User: What surface does this nanobody cover on its target, an HTH arsR-type domain-containing protein from Vibrionales?

Target: MGDSMLQSATEASELLKIMAHPERLIVMCKLIEGEKGVGELFEGSTLSQSAFSQHLTVLRKHNIIKARKVSQQVFYSISDGRVAPLIEAFNQVFCKQ

Starting nanobody: DVQLVESGGGLVQPGGSLRLSCAASGRTDSIYGMGWFRQAPGKEREFIGAIYWESGYAYYAVSEKGRFTISRDNSKNTLYLQMNSLRPEDTAVYYCAANERLGGLRRPSYVDYWGQGTLVTVSS

Predicted starting complex, target first:
Amino acid sequence: MGDSMLQSATEASELLKIMAHPERLIVMCKLIEGEKGVGELFEGSTLSQSAFSQHLTVLRKHNIIKARKVSQQVFYSISDGRVAPLIEAFNQVFCKQ
Amino acid sequence: DVQLVESGGGLVQPGGSLRLSCAASGRTDSIYGMGWFRQAPGKEREFIGAIYWESGYAYYAVSEKGRFTISRDNSKNTLYLQMNSLRPEDTAVYYCAANERLGGLRRPSYVDYWGQGTLVTVSS
């Protein structure tokens, strides 16, 4: 299997570590439906606003999501093309539709 | 811009099969995903299924009962819809859809490009 398989597994593992939190998974689930503002992303969270913001920061720092500022509002969208197919697969495995 | 052209529609008997094609042209390197919708007379466009282009990962409407299969030929920039066990209620105009945004195609509002549609009529 060679070094190519190990390299791919390493990259996948690093991505999965960043995704591995319920709040971050929910954010990504919302964002595969399209760009959303902070209020929409925060809706339904049991965290404080500051704790929730730290999860957005983790996702931004790892280039999973990106921010777009419009006037006084911030909108987020997915910026890593690997994310939507993975989240879709998780939804099909773990979520009733 | 991206242009989508559907083909393969027509008249088919109940229980029959049909394969639709959608050829993409233009700035096809910008396509993130492609999919199929349909619209029966007097109804809203209904999501059937889609594929994330690079990975080839296909996903379907929750209501889909396994009669339809989506596939693609990356070398021809062509999306396919294989429809089996067709019923009169499958009669509709079938639309190809594509997006450039890094998200899914389940909702029509997130579609960036539409094809012209191809009519499928299932009738004896």

Model: It covers two neighbouring patches. The binder's CDR2 lies against a target helix bearing Ala84, Pro85, Glu88 and Ala89, while CDR3 reaches target Ile32, Glu33 and Gly34. CDR1 and CDR3 also meet the target's stretch from Ile78 to Gly81. All structures and changes in binding here are computed, not measured. Numbering is sequential along each chain rather than by an antibody scheme.

User: What if the binder has tyrosine 52 to isoleucine, glycine 103 to isoleucine and tyrosine 110 to lysine?

Model: This variant is expected to be a much weaker binder. Originally, binder Tyr52 rests on target Ala84, Pro85 and Glu88, and binder Tyr110 on target Glu33 and Gly34. Losing both rings may remove important packing, but no reliable pose emerges to show it.

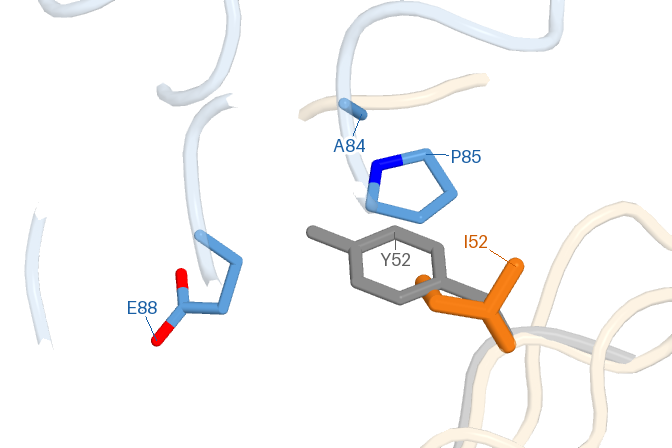
Tyrosine 52 to isoleucine, overlaid on the earlier pose, with the old side chain gray, the new one orange, and target Ala84, Pro85 and Glu88 blue. Here and below, any dashes link polar atoms that lie close in one sampled model; some don't hold up in repeat predictions, and the text doesn't count them.

User: And arginine 107 to lysine?

Model: The mutation is predicted to be neutral. This CDR3 arginine forms a salt bridge with target Glu33, which the shorter lysine only grazes, so the bridge seems dispensable.

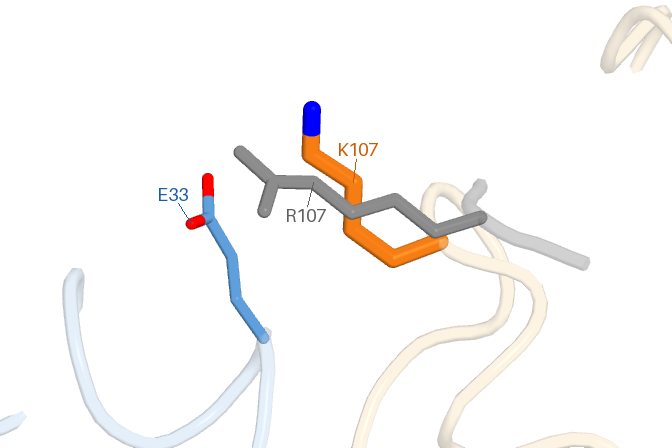
Arginine 107 to lysine beside target Glu33.

User: What about glycine 103 to alanine?

Model: It is predicted to be deleterious. The CDR3 glycine just brushes target Ile32 and Ala84, and with alanine the binder cannot be placed confidently. The loop may accommodate a methyl group poorly in this particular design.

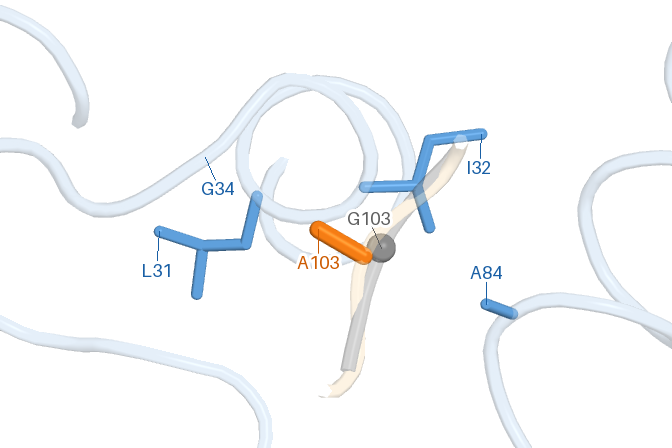
Glycine 103 to alanine near target Leu31, Ile32, Gly34 and Ala84.

User: Tyrosine 52 to lysine, arginine 107 to asparagine and tyrosine 110 to asparagine?

Model: A far weaker binder is expected, with no dependable pose. Polar side chains replace the binder's rings on both patches, along with its salt bridge to target Glu33. Lost packing is a plausible cause.

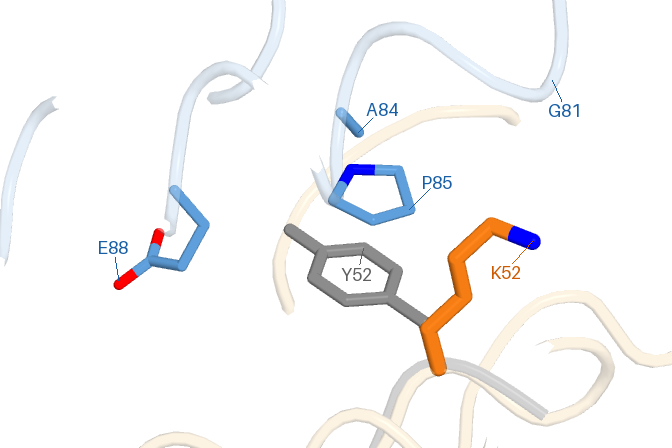
Tyrosine 52 to lysine, overlaid on the earlier pose, by target Ala84, Pro85 and Glu88.

User: How about serine 55 to glycine, arginine 107 to tyrosine and tyrosine 110 to methionine?

Model: Together they are predicted to be strongly deleterious. Binder Ser55 hardly reaches target Pro85, but the other two residues both hold target Glu33. Replacing them may loosen CDR3, although the new contacts are uncertain.

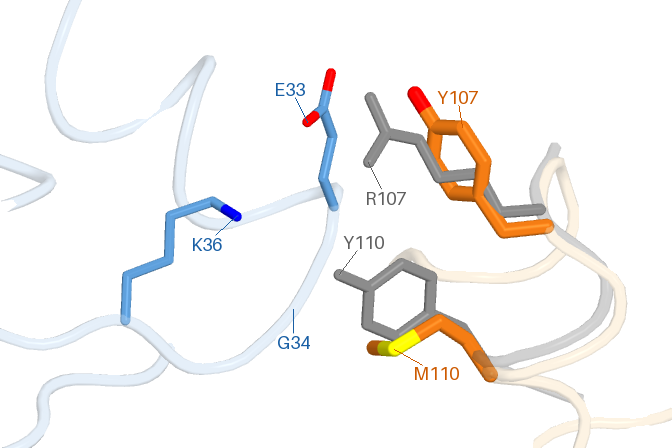
Arginine 107 to tyrosine and tyrosine 110 to methionine, overlaid on the earlier pose, near target Glu33, Gly34 and Lys36.

User: Tyrosine 57 to valine, leucine 102 to serine and glycine 103 to methionine?

Model: This is expected to be a much weaker binder, and its placement is unresolved. Binder Tyr57 normally lies on target Glu88 and Ala89 and hydrogen-bonds to Gln92, while binder Leu102 covers target Ile78, Ser79 and Gly81. Smaller replacements may leave gaps, and methionine may crowd the loop.

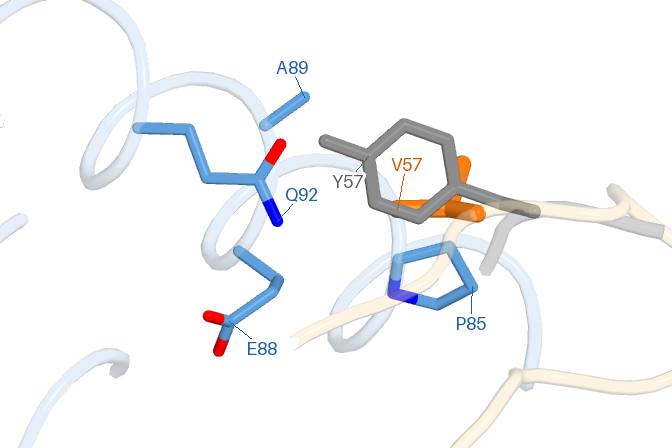
Tyrosine 57 to valine beside target Pro85, Glu88, Ala89 and Gln92.

User: What does serine 55 to valine do?

Model: It is predicted to be beneficial. Where serine only skims target Pro85, valine packs against it, probably because its branched hydrocarbon suits proline's nonpolar ring. This CDR2 mutation is carried forward in the best design so far.

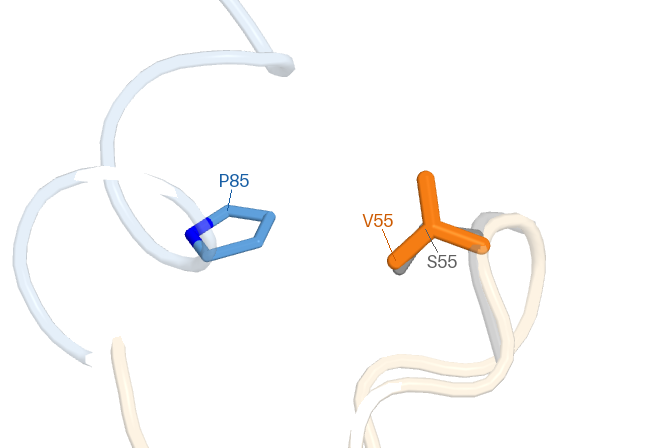
Serine 55 to valine beside target Pro85.

User: From there, tyrosine 32 to glycine, tyrosine 52 to lysine, valine 55 to isoleucine and tyrosine 59 to tryptophan?

Model: The set is predicted to be highly deleterious. Binder Tyr32, in CDR1, hydrogen-bonds to the backbone of target Gly81, and the other three line the target helix. Without a trustworthy pose, the damage cannot be traced to any one change.

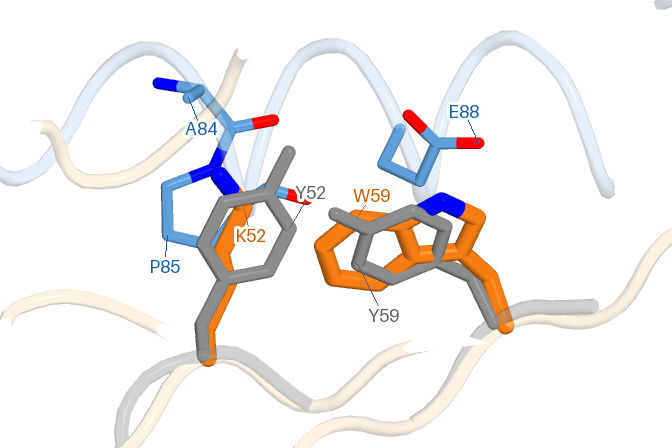
Tyrosine 52 to lysine and tyrosine 59 to tryptophan, overlaid on the earlier pose, by target Ala84, Pro85 and Glu88.

User: Tyrosine 32 to arginine, tyrosine 59 to phenylalanine, glycine 104 to aspartate and tyrosine 110 to arginine?

Model: A much weaker binder is expected, with no settled pose. Binder Gly104 makes a backbone-to-backbone hydrogen bond with target Ile32, whose geometry aspartate might disturb. Two packing rings also give way to flexible, charged chains.

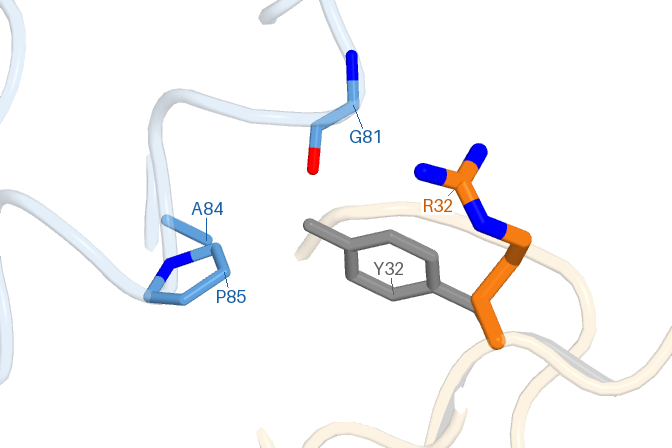
Tyrosine 32 to arginine, overlaid on the earlier pose, near target Gly81, Ala84 and Pro85.

User: And valine 111 to tyrosine?

Model: Predicted binding is essentially unchanged, and the mutation is not kept. Neither residue at this CDR3 position steadily touches the target. Contacts shift elsewhere, including loss of the salt bridge between binder Arg107 and target Glu33.

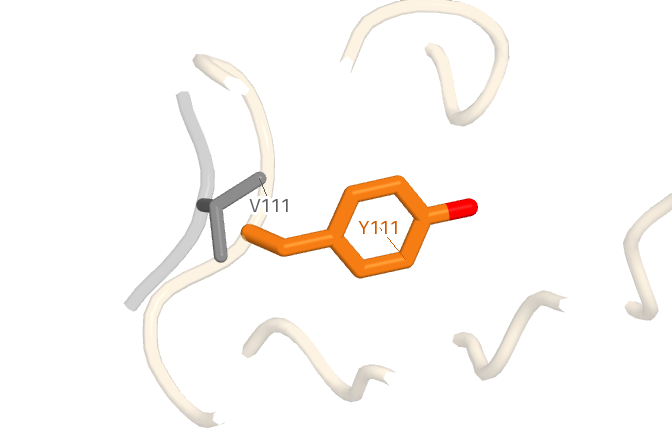
Valine 111 to tyrosine, with no target residue close enough to draw.

User: What about aspartate 29 to serine, tyrosine 59 to threonine and glycine 103 to alanine?

Model: This variant is expected to be a stronger binder, and all three mutations join the best design so far. Binder Thr59 keeps tyrosine's packing on target Glu88 and adds a hydrogen bond to it, and binder Tyr52 gains one too. Binder Ala103 now sits against target Ile32, while binder position 29 makes no steady contact either way. Since the alanine alone is predicted to harm the starting design, its effect may depend on context or be outweighed here.

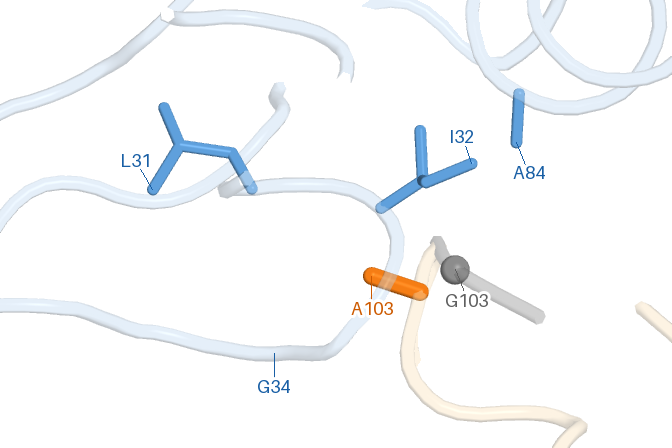
Glycine 103 to alanine among target Leu31, Ile32, Gly34 and Ala84.

User: Threonine 59 to leucine, leucine 102 to alanine and tyrosine 110 to valine?

Model: These are predicted to be severely deleterious, leaving no credible pose. Leucine cannot reproduce threonine's hydrogen bond to target Glu88. The smaller CDR3 side chains probably also surrender packing on target Ser79, Asp80 and Gly34.

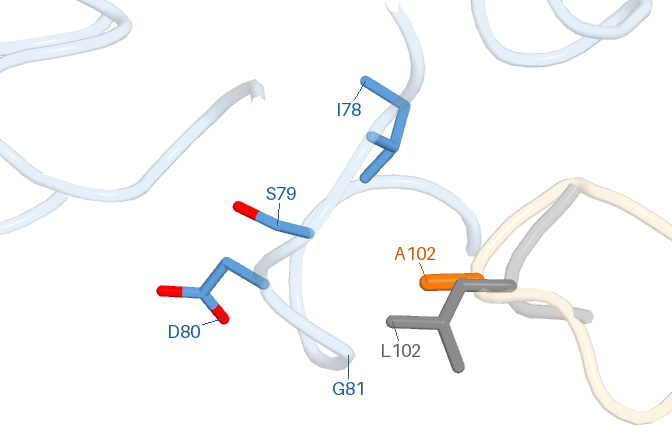
Leucine 102 to alanine by target Ile78, Ser79, Asp80 and Gly81.

User: Glycine 33 to alanine, tyrosine 57 to phenylalanine, leucine 102 to proline and arginine 107 to lysine?

Model: The result is expected to be a weaker binder. Binder Phe57 preserves the helix packing, Lys107 keeps a salt bridge to target Glu33, and binder Ala33 has no lasting contact. Binder Pro102 touches target Ile78 and Ser79 instead of Ser79 and Asp80, and binder Ala103 leaves target Ile32, suggesting that proline reshapes the loop.

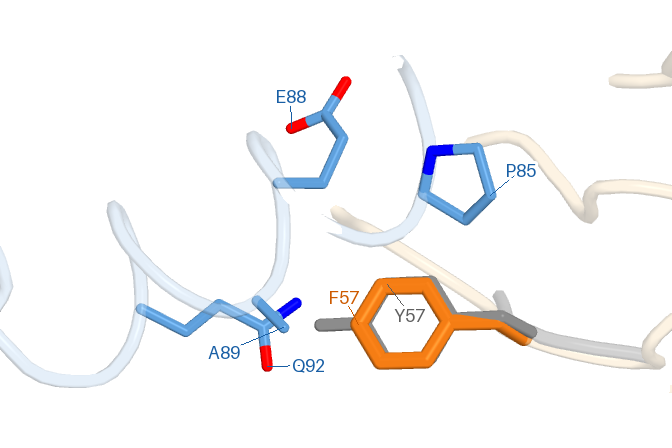
Tyrosine 57 to phenylalanine beside target Pro85, Glu88, Ala89 and Gln92.

User: Valine 55 to isoleucine, tyrosine 57 to tryptophan, leucine 102 to valine and glycine 104 to methionine?

Model: A large deleterious effect is predicted. Extra bulk arrives where CDR2 already meets target Pro85 and where the binder's backbone bonds to target Ile32. Crowding is possible, but the pose is too uncertain to tell.

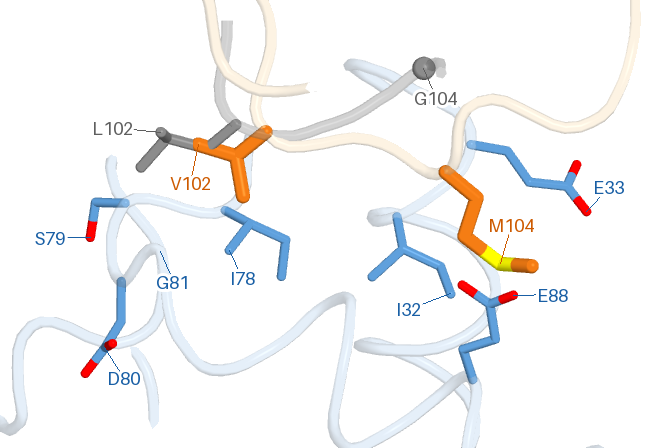
Leucine 102 to valine and glycine 104 to methionine near target Ile32, Glu33, Ile78 through Gly81, and Glu88.

User: Tyrosine 57 to phenylalanine, asparagine 99 to serine, arginine 107 to lysine and valine 111 to tyrosine?

Model: This combination is predicted to be beneficial and becomes the best design so far. Binder Phe57 still covers target Pro85, Glu88 and Ala89. Binder Lys107 loses the salt bridge to target Glu33 but keeps a hydrogen bond to its backbone, and binder Ala103 gains packing on target Ile78. CDR3 positions 99 and 111 make no steady target contact. These changes do not clearly explain the gain or single out a mutation.

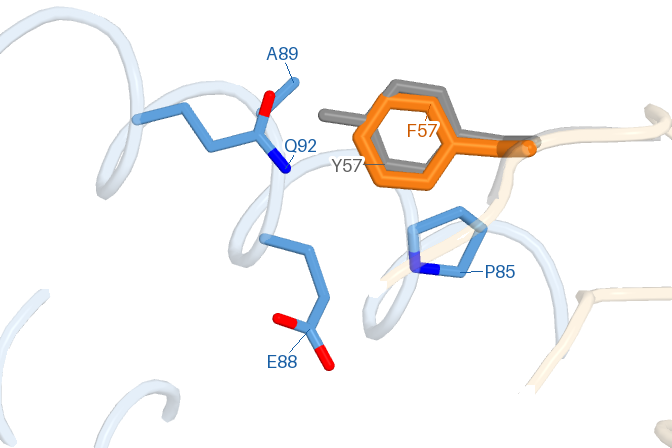
Tyrosine 57 to phenylalanine near target Pro85, Glu88, Ala89 and Gln92.

User: What does phenylalanine 57 to asparagine do?

Model: A weaker binder is expected. Asparagine trades the ring's packing for a hydrogen bond to the backbone of target Pro85, and binder Arg106 loses its salt bridge with target Glu88. Broad nonpolar contact appears to suit this spot better.

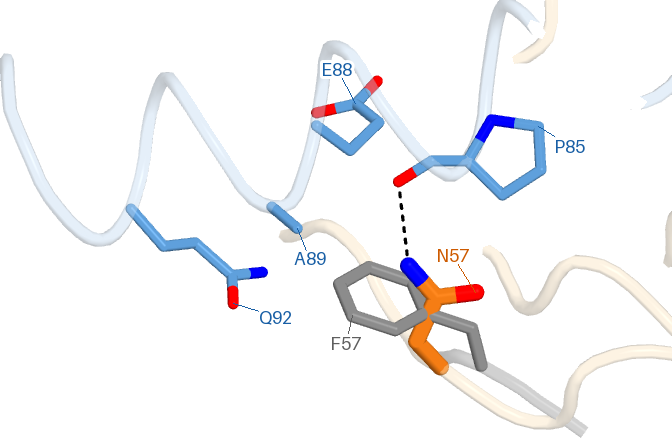
Phenylalanine 57 to asparagine beside target Pro85, Glu88, Ala89 and Gln92.

User: And threonine 59 to tyrosine?

Model: The reversal is predicted to be deleterious. Tyrosine still leans on target Glu88, but the hydrogen bonds to it from binder positions 59 and 52 disappear. This isolates a contribution from threonine, whose shorter side chain probably places its hydroxyl better.

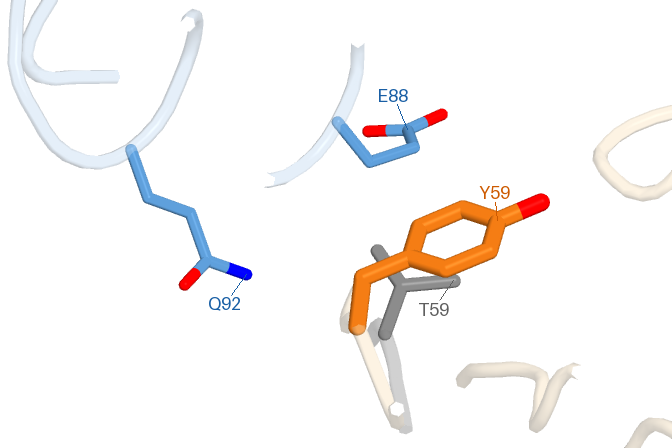
Threonine 59 to tyrosine beside target Glu88 and Gln92.

User: Which design is best overall?

Model: It is this one: DVQLVESGGGLVQPGGSLRLSCAASGRTSSIYGMGWFRQAPGKEREFIGAIYWEVGFATYAVSEKGRFTISRDNSKNTLYLQMNSLRPEDTAVYYCAASERLAGLRKPSYYDYWGQGTLVTVSS

It carries Ser29, Val55, Phe57, Thr59, Ser99, Ala103, Lys107 and Tyr111. It is expected to be a much stronger binder than the starting nanobody, with moderate confidence in the modelled interface.

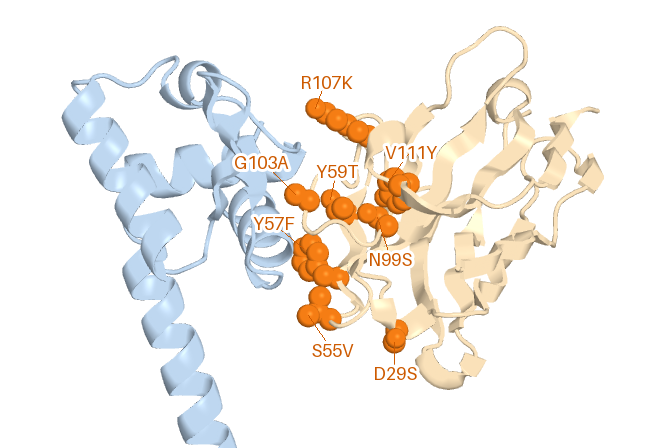
The whole final complex, with the target pale blue, the binder pale orange and side chains that differ from the start as orange spheres.

User: What does this target want from a binder?

Model: The predictions favor nonpolar packing around target Pro85, from binder Val55 and aromatic rings at 52 and 57. They also favor polar partners for target Glu88: hydroxyls from binder Tyr52 and Thr59, and the charge of Arg106, which is never varied.

Elsewhere, the favored binder keeps Tyr32 and Leu102 near target Gly81, small residues at its positions 103 and 104 against target Ile32, and its Tyr110 on target Gly34. Binder position 107 accepts arginine or lysine.

The predictions disfavor asparagine at binder position 57 and tyrosine at 59. They also argue against removing the rings at 32, 52 and 110, replacing Leu102, or putting large side chains at 103 and 104, though that evidence comes only from combined mutations.